Nanobody designs against ribonuclease VapC

Target, ribonuclease VapC from the Terrabacteria group: MKFLVDTSVLVDHLRGDARATKLLSELFRSDEVIGSVMSRTEIRAGMRAAEKRGTERLLNTLTWIPVDVEIADRAGELARRYRTSHPSLDTVDYVIAATVVVNEVAFYTRNVKHFPMIKGLRDAYSTSV

Starting nanobody, numbered sequentially along the chain: QVQLVESGGGSVQAGGSLRLSCAASGNIRNIKVMGWFRQAPGKEREGVAALYTDDGSTYYADSVKGRFTVSLDNAKNTVYLQMNSLKPEDTALYYCAAIEVYLSPGEFNARSFVYWGQGTQVTVSA

Computed backbone of the complex, before any changes:
């Protein structure tokens, strides 16, 4: 089974959080690690010049899922369902969630409250691989 | 799993040289960083040197720069630590370590590594 990690886990790793680093190592050992291109966008937007080489190394090890029409449509459906009850969620959250659902992958995030549409989700570091 | 076996430790007088070896075996295809750590009695394990497998770039702790060299022999799956101009303060148990994800610049600490060897002793007498 492939593993999708979101921006929160990737950024924690880039900032030297050993829990994120250990998780990513375990996932890379087991199977392919994937991300949404939206997370790639967020990481590049927040990258400082001094972080460029380390960031490029990390990004080059993942497989990146584009936002195609199926994912875009599913994200729109999720947004209509959740925007009243969860007004703080944004398009990136919905696109990531849609990517998880459409591709039927395991999902790892620190931001559990951003993903109410994914049931049974626990903090990435409280779950063993 | 990945297995790491160190060798090459021993006793040497100050100013001398030693070469440590770390043979890696098992599922090593995905290893992204290999490095050396050391632990003196009563101290925390500290990073010494690391090698990044994508381009062969290296990292060295300030205390060993210019004296130690890390290298990799891909044909033998063996990483080396060449230690020159040894000082009594280099006395420690030396560990090889490895991990399947690239580490952030400057985040070379023991908590970030998954695979460890059992260690080889280096003793430098005055």
């Amino acid at each position: 089974m492939k593993f999708l990690v979101d921006t929160s886990v990737l950024v924690d790793h880039l900032r030297g959080d050993a829990r994120a680093t250990k998780l990513l190592s375990e996932l890379f050992r087991s199977d392919e690690v994937i991300g949404s291109v939206m997370s790639r966008t967020e990481i590049r937007a927040g990258m400082r010049a001094a972080e460029k080489r380390g960031t490029e190394r990390l990004l080059n090890t993942l497989t990146w899922i584009p936002v195609d029409v199926e994912i875009a449509d599913r994200a729109g459906e999720l947004a209509r369902r959740y925007r009243t009850s969860h007004p703080s969620l944004d398009t990136v959250d919905y696109v990531i969630a849609a990517t998880v659902v459409v591709n039927e992958v395991a999902f790892y995030t620190r931001n559990v409250k951003h993903f109410p549409m994914i049931k049974g989700l626990r903090d990435a570091y409280s779950t063993s691989v | 799993q990945v297995q790491l076996v160190e060798s090459g430790g021993g006793s040497v007088q100050a100013g001398g040289s030693l070469r440590l070896s770390c043979a890696a075996s098992g599922n090593i295809r995905n290893i992204k960083v290999m490095g050396w750590f050391r632990q003196a009695p009563g101290k925390e394990r500290e990073g010494v040197a690391a090698l990044y497998t994508d381009d062969g770039s290296t990292y060295y702790a300030d205390s060993v720069k210019g004296r130690f060299t890390v290298s990799l022999d891909n044909a033998k799956n063996t990483v080396y630590l060449q230690m020159n101009s040894l000082k009594p303060e280099d006395t420690a148990l030396y560990y090889c370590a490895a991990i399947e994800v690239y580490l952030s610049p400057g985040e070379f600490n023991a908590r970030s590594f998954v695979y460890w060897g059992q260690g080889t002793q280096v003793t430098v007498s005055a």

All structures and outcomes here were computed rather than measured, with each edit's effect inferred from how the modelled interface was rated.

Design 1. Tyr102→Asn + Tyr115→Arg changed two CDR3 residues. Tyr102 had rested against target Arg57 and Thr61, its backbone hydrogen-bonded to target His13, while Tyr115 had hydrogen-bonded to target Arg29. Predicted binding was weaker, and the starting nanobody remained the parent sequence. The variant could not be placed reliably on the target. Asparagine offers less packing surface than tyrosine, and an arginine near target Arg29 may be repelled, so either edit could have been responsible.

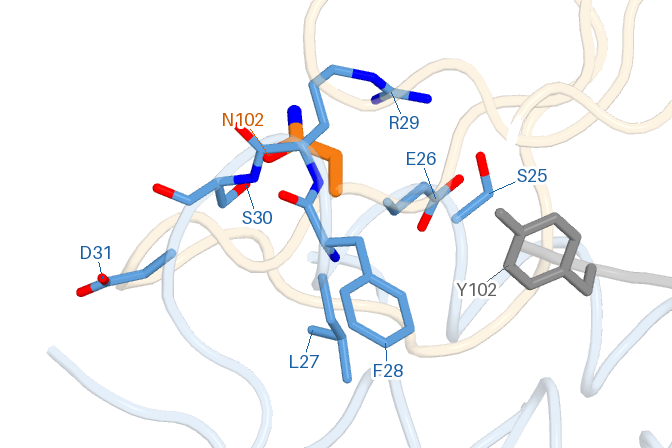
Tyr102→Asn, with the variant overlaid on the parent's pose and target Ser25 to Asp31 drawn (old side chain gray, new one orange, target blue). Here and below, any dashes link polar atoms that lie close in one sampled model; the text goes by what most predictions agree on, which may be fewer bonds.

Design 2. Tyr102→Leu + Ser112→Asp replaced the same tyrosine beside target Arg57 and Thr61, along with a CDR3 serine that grazed target Thr21. The pair was predicted to be damaging and was dropped. No dependable binding position emerged. Leucine may have been a poor substitute for a flat ring against arginine, though the new charge at 112 could also have been the cause.

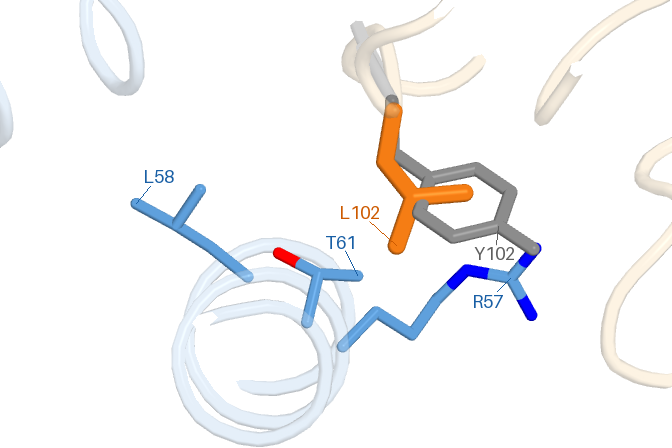
Tyr102→Leu with target Arg57, Leu58 and Thr61.

Design 3. Tyr52→Arg + Ser57→Pro altered two CDR2 residues that met target Arg57, the tyrosine by packing and the serine by a hydrogen bond. By the model, this variant was less likely to bind, so the parent sequence stood. Its placement was uncertain. The edits brought a positive charge toward target Arg53 and Arg57 and constrained the loop's backbone, and either might have disturbed the fit.

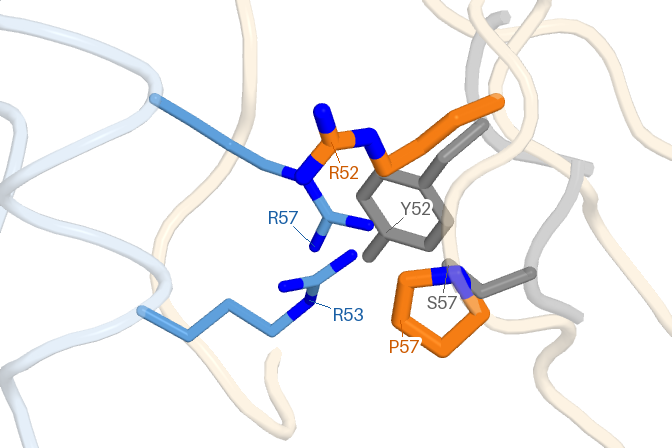
Tyr52→Arg + Ser57→Pro, overlaid on the parent's pose, with target Arg53 and Arg57.

Design 4. Glu107→Tyr + Ser112→Gln lay in CDR3, where Glu107 had leaned on target Gly16 and Ser112 had only brushed target Thr21. Predicted binding was stronger, and this became the parent sequence. Tyr107 covered target Arg15 as well as Gly16. Gln112 reached target Gly16, Ala18 and Thr21, forming a hydrogen bond with the threonine. The larger side chains probably helped by covering more of this target loop and the adjoining helix, although their separate contributions were unknown.

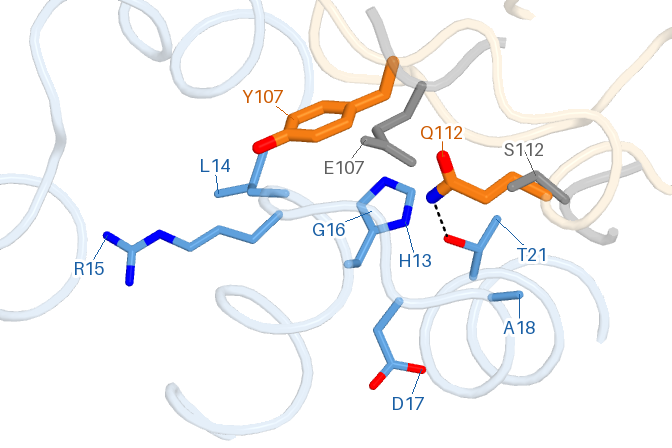
Glu107→Tyr + Ser112→Gln with target His13 to Ala18 and Thr21.

Design 5. Glu100→Leu replaced a CDR3 residue that hydrogen-bonded to target Ser25 and lay against target Arg29, forming a salt bridge with it. The edit was predicted to be damaging and was not kept. The model no longer settled on a binding position. Leucine can make neither polar interaction, which suggested that the interface depended on them at this stage.

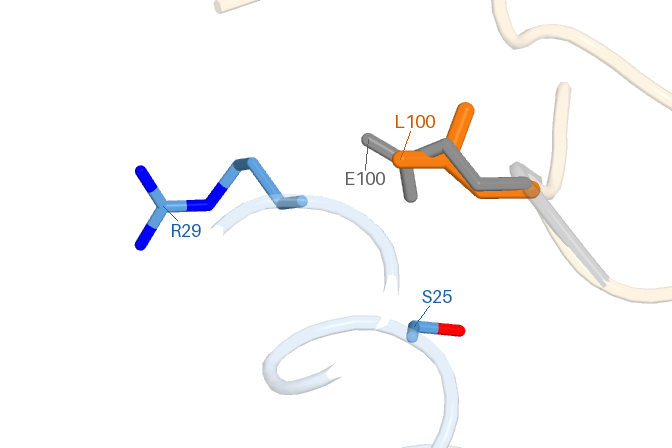
Glu100→Leu with target Ser25 and Arg29.

Design 6. Asn30→Lys + Arg111→Ala changed a CDR1 residue with no consistent target contact and a CDR3 residue at the fringe of target Ala18. The model judged the variant more likely to bind, and both edits were carried forward. Lys30 hydrogen-bonded to the backbone of target Phe28 and Arg29. Ala111 stayed marginal, and Tyr107 lost its packing against target Gly16. Lysine's long reach to backbone carbonyls plausibly added an anchor, but removing a positive charge near this arginine-rich surface may also have helped.

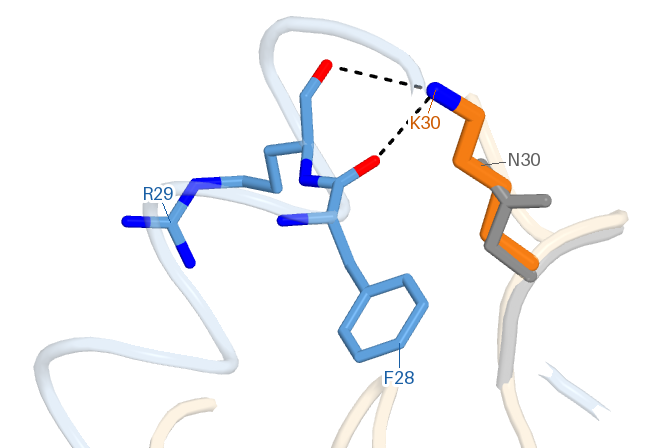
Asn30→Lys with target Phe28 and Arg29.

Design 7. Ser57→Asn + Val101→Lys replaced the serine that hydrogen-bonded to target Arg57 and a CDR3 valine nestled among target His13, Leu24 and Phe28. Predicted binding was much weaker, and the parent sequence was retained. No trustworthy complex was obtained. A long, charged side chain in the valine's largely nonpolar site seemed the likelier cause, though neither edit was tested alone.

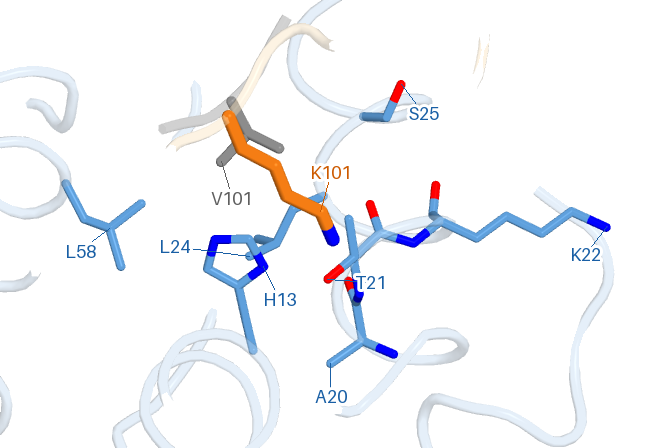
Val101→Lys, overlaid on the parent's pose, with target residues including His13, Leu24, Ser25 and Leu58.

Design 8. Tyr52→Phe + Tyr115→Arg removed the hydroxyl from the ring lying against target Arg57 and replaced the hydrogen-bond partner of target Arg29. This combination was predicted to be highly damaging and was discarded. The binder's position was again unresolved. Tyr115→Arg had also featured in design 1, which was consistent with repulsion from target Arg29, but a role for the Tyr52 hydroxyl could not be excluded.

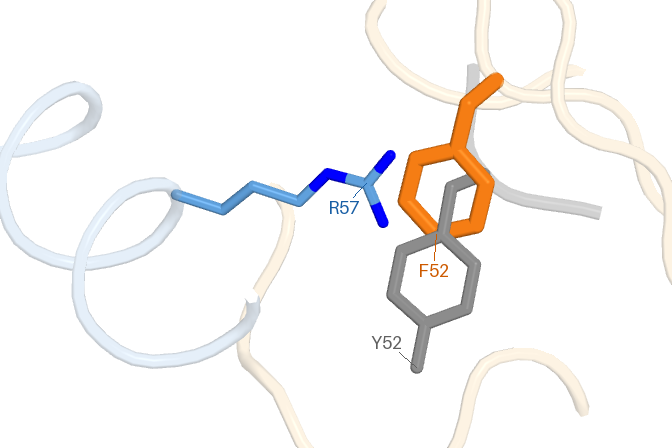
Tyr52→Phe with target Arg57.

Design 9. Leu103→Tyr enlarged a CDR3 residue that made only glancing contact with target His13, Thr21 and Gly54. By the model, binding became far less likely, leaving the parent sequence unchanged. Tyr103 still just skimmed target His13 and Gly54. Binder Ile99 shifted from target Ser25 to Thr21, and binder Asn109 gained a hydrogen bond to the backbone of target Gly16. These small changes did not explain so large a drop, though the ring may have been too bulky for the loop's fit.

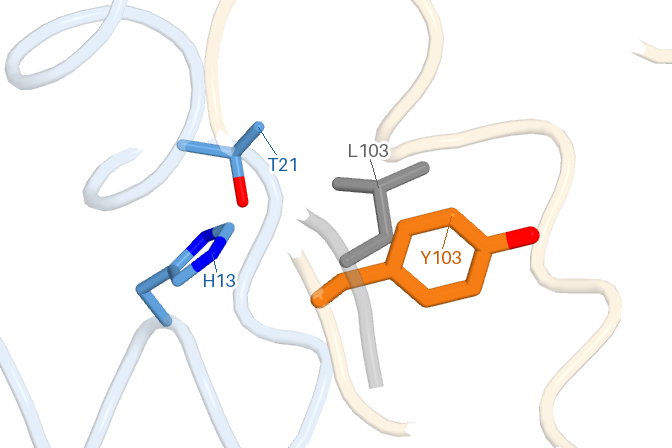
Leu103→Tyr with target His13 and Thr21.

Design 10. Ser104→Asn changed a CDR3 residue that sat against target Leu14. The edit was predicted to be advantageous and entered the parent sequence. Asn104 hydrogen-bonded to the backbone of target Leu14 and lay against target Gly54, while binder Tyr107 gained a hydrogen bond to target Glu51. The slightly longer amide appeared well suited to bridging two target helices, where a glycine leaves room for a close approach.

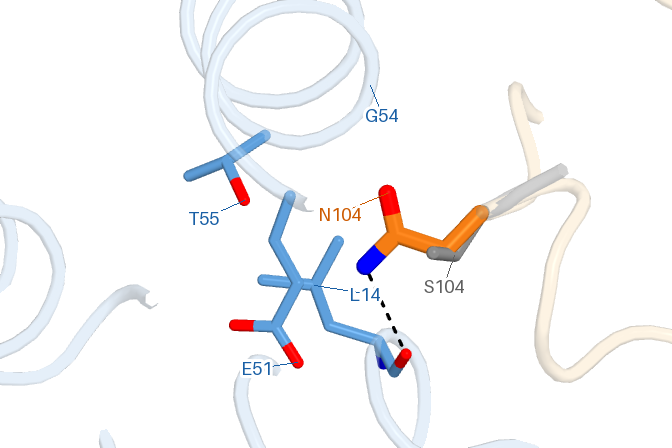
Ser104→Asn with target Leu14, Glu51, Gly54 and Thr55.

Design 11. Leu103→Val + Gly106→Leu shortened the residue that lightly touched target His13 and Thr21 and added a side chain at a CDR3 position with no lasting contact. Predicted binding was stronger, so both edits were kept. Val103 remained peripheral, whereas Leu106 settled against target Ala50 and Glu51. Binder Asn109 also hydrogen-bonded to the backbone of target Gly16. The new packing was one plausible source of the gain, and a compact residue at 103 would also fit the result of design 9.

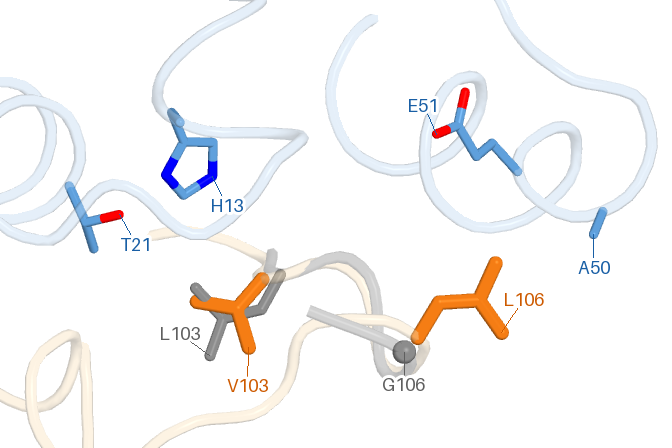
Leu103→Val + Gly106→Leu with target His13, Thr21, Ala50 and Glu51.

Design 12. Ser57→Gly + Glu100→Leu + Pro105→Phe replaced the serine bonded to target Arg57, the glutamate bonded to target Ser25 and Arg29, and a CDR3 proline that grazed target Gly54. Together they made binding more likely, by the model, and gave the next parent sequence. Leu100 kept nonpolar contact with target Arg29, Gly57 just brushed target Arg53, and Phe105 had no consistent partner. Binder Tyr102, Val103 and Asn104 gained packing against target Leu58, His13 and Glu51, respectively. Binder Asp55 lost its salt bridges to target Arg53 and Arg57, and binder Ile99 lost its packing against target Ser25.

Closer seating of CDR3 may have outweighed the lost polar bonds, but no single edit could be credited. Glu100→Leu had been predicted to be damaging in design 5, so its effect seemed to depend on the accompanying edits or on the anchors gained since.

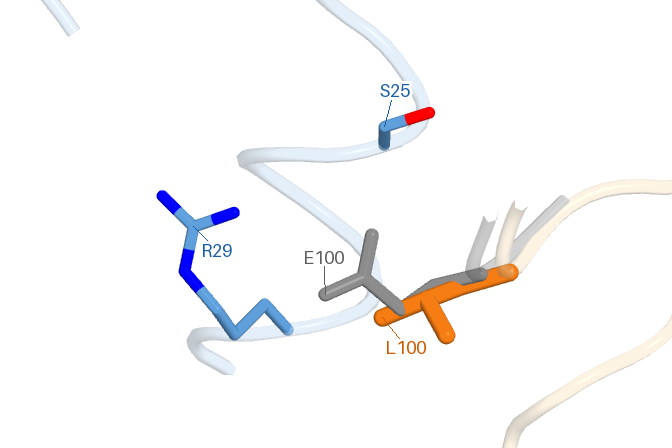
Glu100→Leu with target Ser25 and Arg29.

Design 13. Val114→Ile lengthened a CDR3 side chain at the edge of target Ser25. The edit was predicted to be tolerated, with essentially no change, and was not adopted. Ile114 only skimmed target Lys22 and Ser25. Binder Val101 gained packing against target Ser25, while binder Val103 lost it against target His13. One extra carbon at the rim probably buried too little surface to matter.

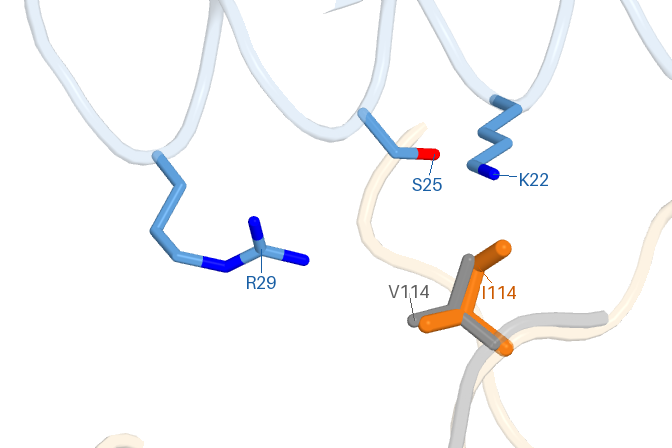
Val114→Ile with target Lys22, Ser25 and Arg29.

Design 14. Lys32→Phe + Gly56→Phe put rings at a CDR1 position that lightly touched target Thr61 and a CDR2 position close to target Arg53 and Arg57. Predicted binding was far weaker, and both edits were left behind. Phe32 did meet target Thr61 and Phe56 lay against target Arg57, with further packing gained by binder Leu100, Tyr102 and Val114. However, binder Lys30 lost its hydrogen bonds to the backbone of target Phe28 and Arg29, and binder Tyr52 lost its packing against target Arg57. The added bulk may have shifted the binder off anchors worth more than the new contacts.

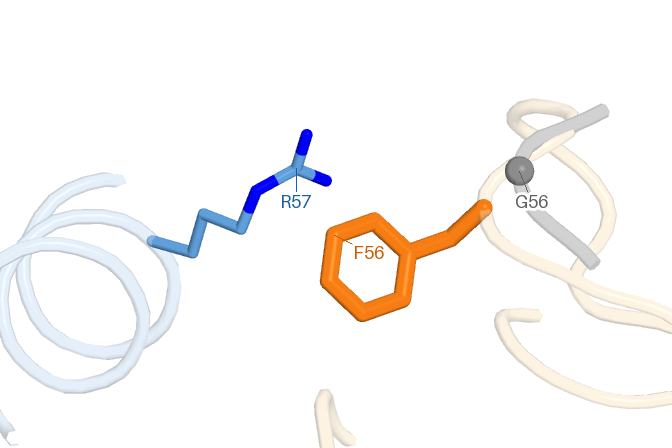
Gly56→Phe with target Arg57, the parent binder overlaid on the variant's pose.

Design 15. Tyr52→Glu + Val101→Gln + Tyr115→Asp replaced the ring against target Arg53 and Arg57, the valine against target His13 and Phe28, and a tyrosine by then only marginally touching target Arg29. The model rated the variant much less likely to bind, and the parent sequence stayed. It had no well-defined position on the target. Although the acids complemented nearby arginines in charge, this evidently did not compensate for the changes as a whole. As in design 7, a polar residue at 101 was a suspect.

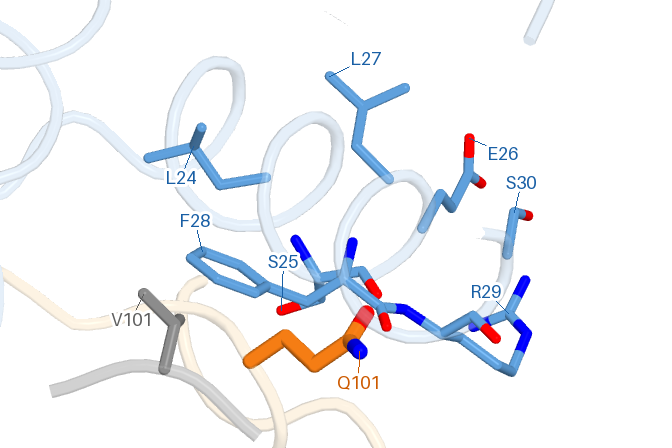
Val101→Gln, overlaid on the parent's pose, with target Leu24 to Ser30.

Design 16. Tyr102→Pro replaced the ring lying against target Arg57, Leu58 and Thr61, at the position whose backbone hydrogen-bonded to target His13. The edit was predicted to be damaging and was not retained. Pro102 preserved all those contacts, binder Asp55 regained its salt bridge to target Arg57, and binder Val101 and Leu106 added some packing. However, binder Asp54 lost its packing against target Arg57, and binder Asn104 lost its packing against target Glu51 and Gly54. The smaller, more rigid residue may have filled the site less well and displaced its neighbors.

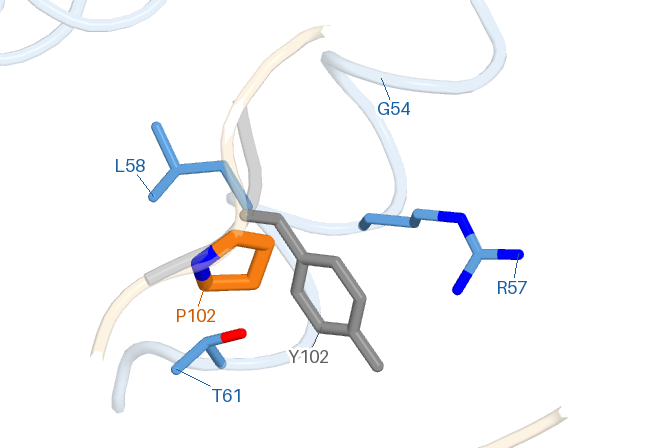
Tyr102→Pro with target Gly54, Arg57, Leu58 and Thr61.

Design 12 was the best overall, with a confidently modelled interface and much stronger predicted binding than the starting nanobody. It carried Asn30→Lys + Ser57→Gly + Glu100→Leu + Leu103→Val + Ser104→Asn + Pro105→Phe + Gly106→Leu + Glu107→Tyr + Arg111→Ala + Ser112→Gln.

Final sequence: QVQLVESGGGSVQAGGSLRLSCAASGNIRKIKVMGWFRQAPGKEREGVAALYTDDGGTYYADSVKGRFTVSLDNAKNTVYLQMNSLKPEDTALYYCAAILVYVNFLYFNAAQFVYWGQGTQVTVSA

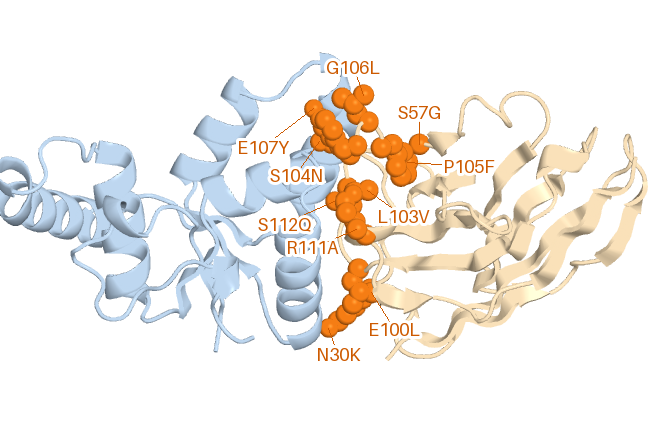
The final complex, with the target pale blue, the binder pale orange and side chains that differ from the start as orange spheres.

Against this target, the predictions favored an interface carried mainly by CDR3. It had a small nonpolar residue at 101 against target His13 and Phe28, tyrosine at 102 across target Arg57, Leu58 and Thr61, and a compact side chain at 103. Asparagine at 104, the only advantageous edit tested alone, ended up hydrogen-bonded to the backbone of target Leu14, Gly54 and Thr55 and to the Thr55 side chain. The favored designs also had leucine at 106, tyrosine at 107 bonded to target Arg48 and Glu51, and glutamine at 112 reaching target His13 and Thr21. On the flanks, binder Lys30 held the backbone of target Phe28 and Arg29, while binder Tyr52 and Asp54 met target Arg57 with a ring and a negative charge.

The predictions disfavored proline at 102, tyrosine at 103, and replacing Glu100 with leucine alone in an early parent sequence. With less certainty, because the edits came in groups, they also argued against polar residues at 101, other replacements of Tyr52 or Tyr102, arginine at 115, and added rings at 32 and 56.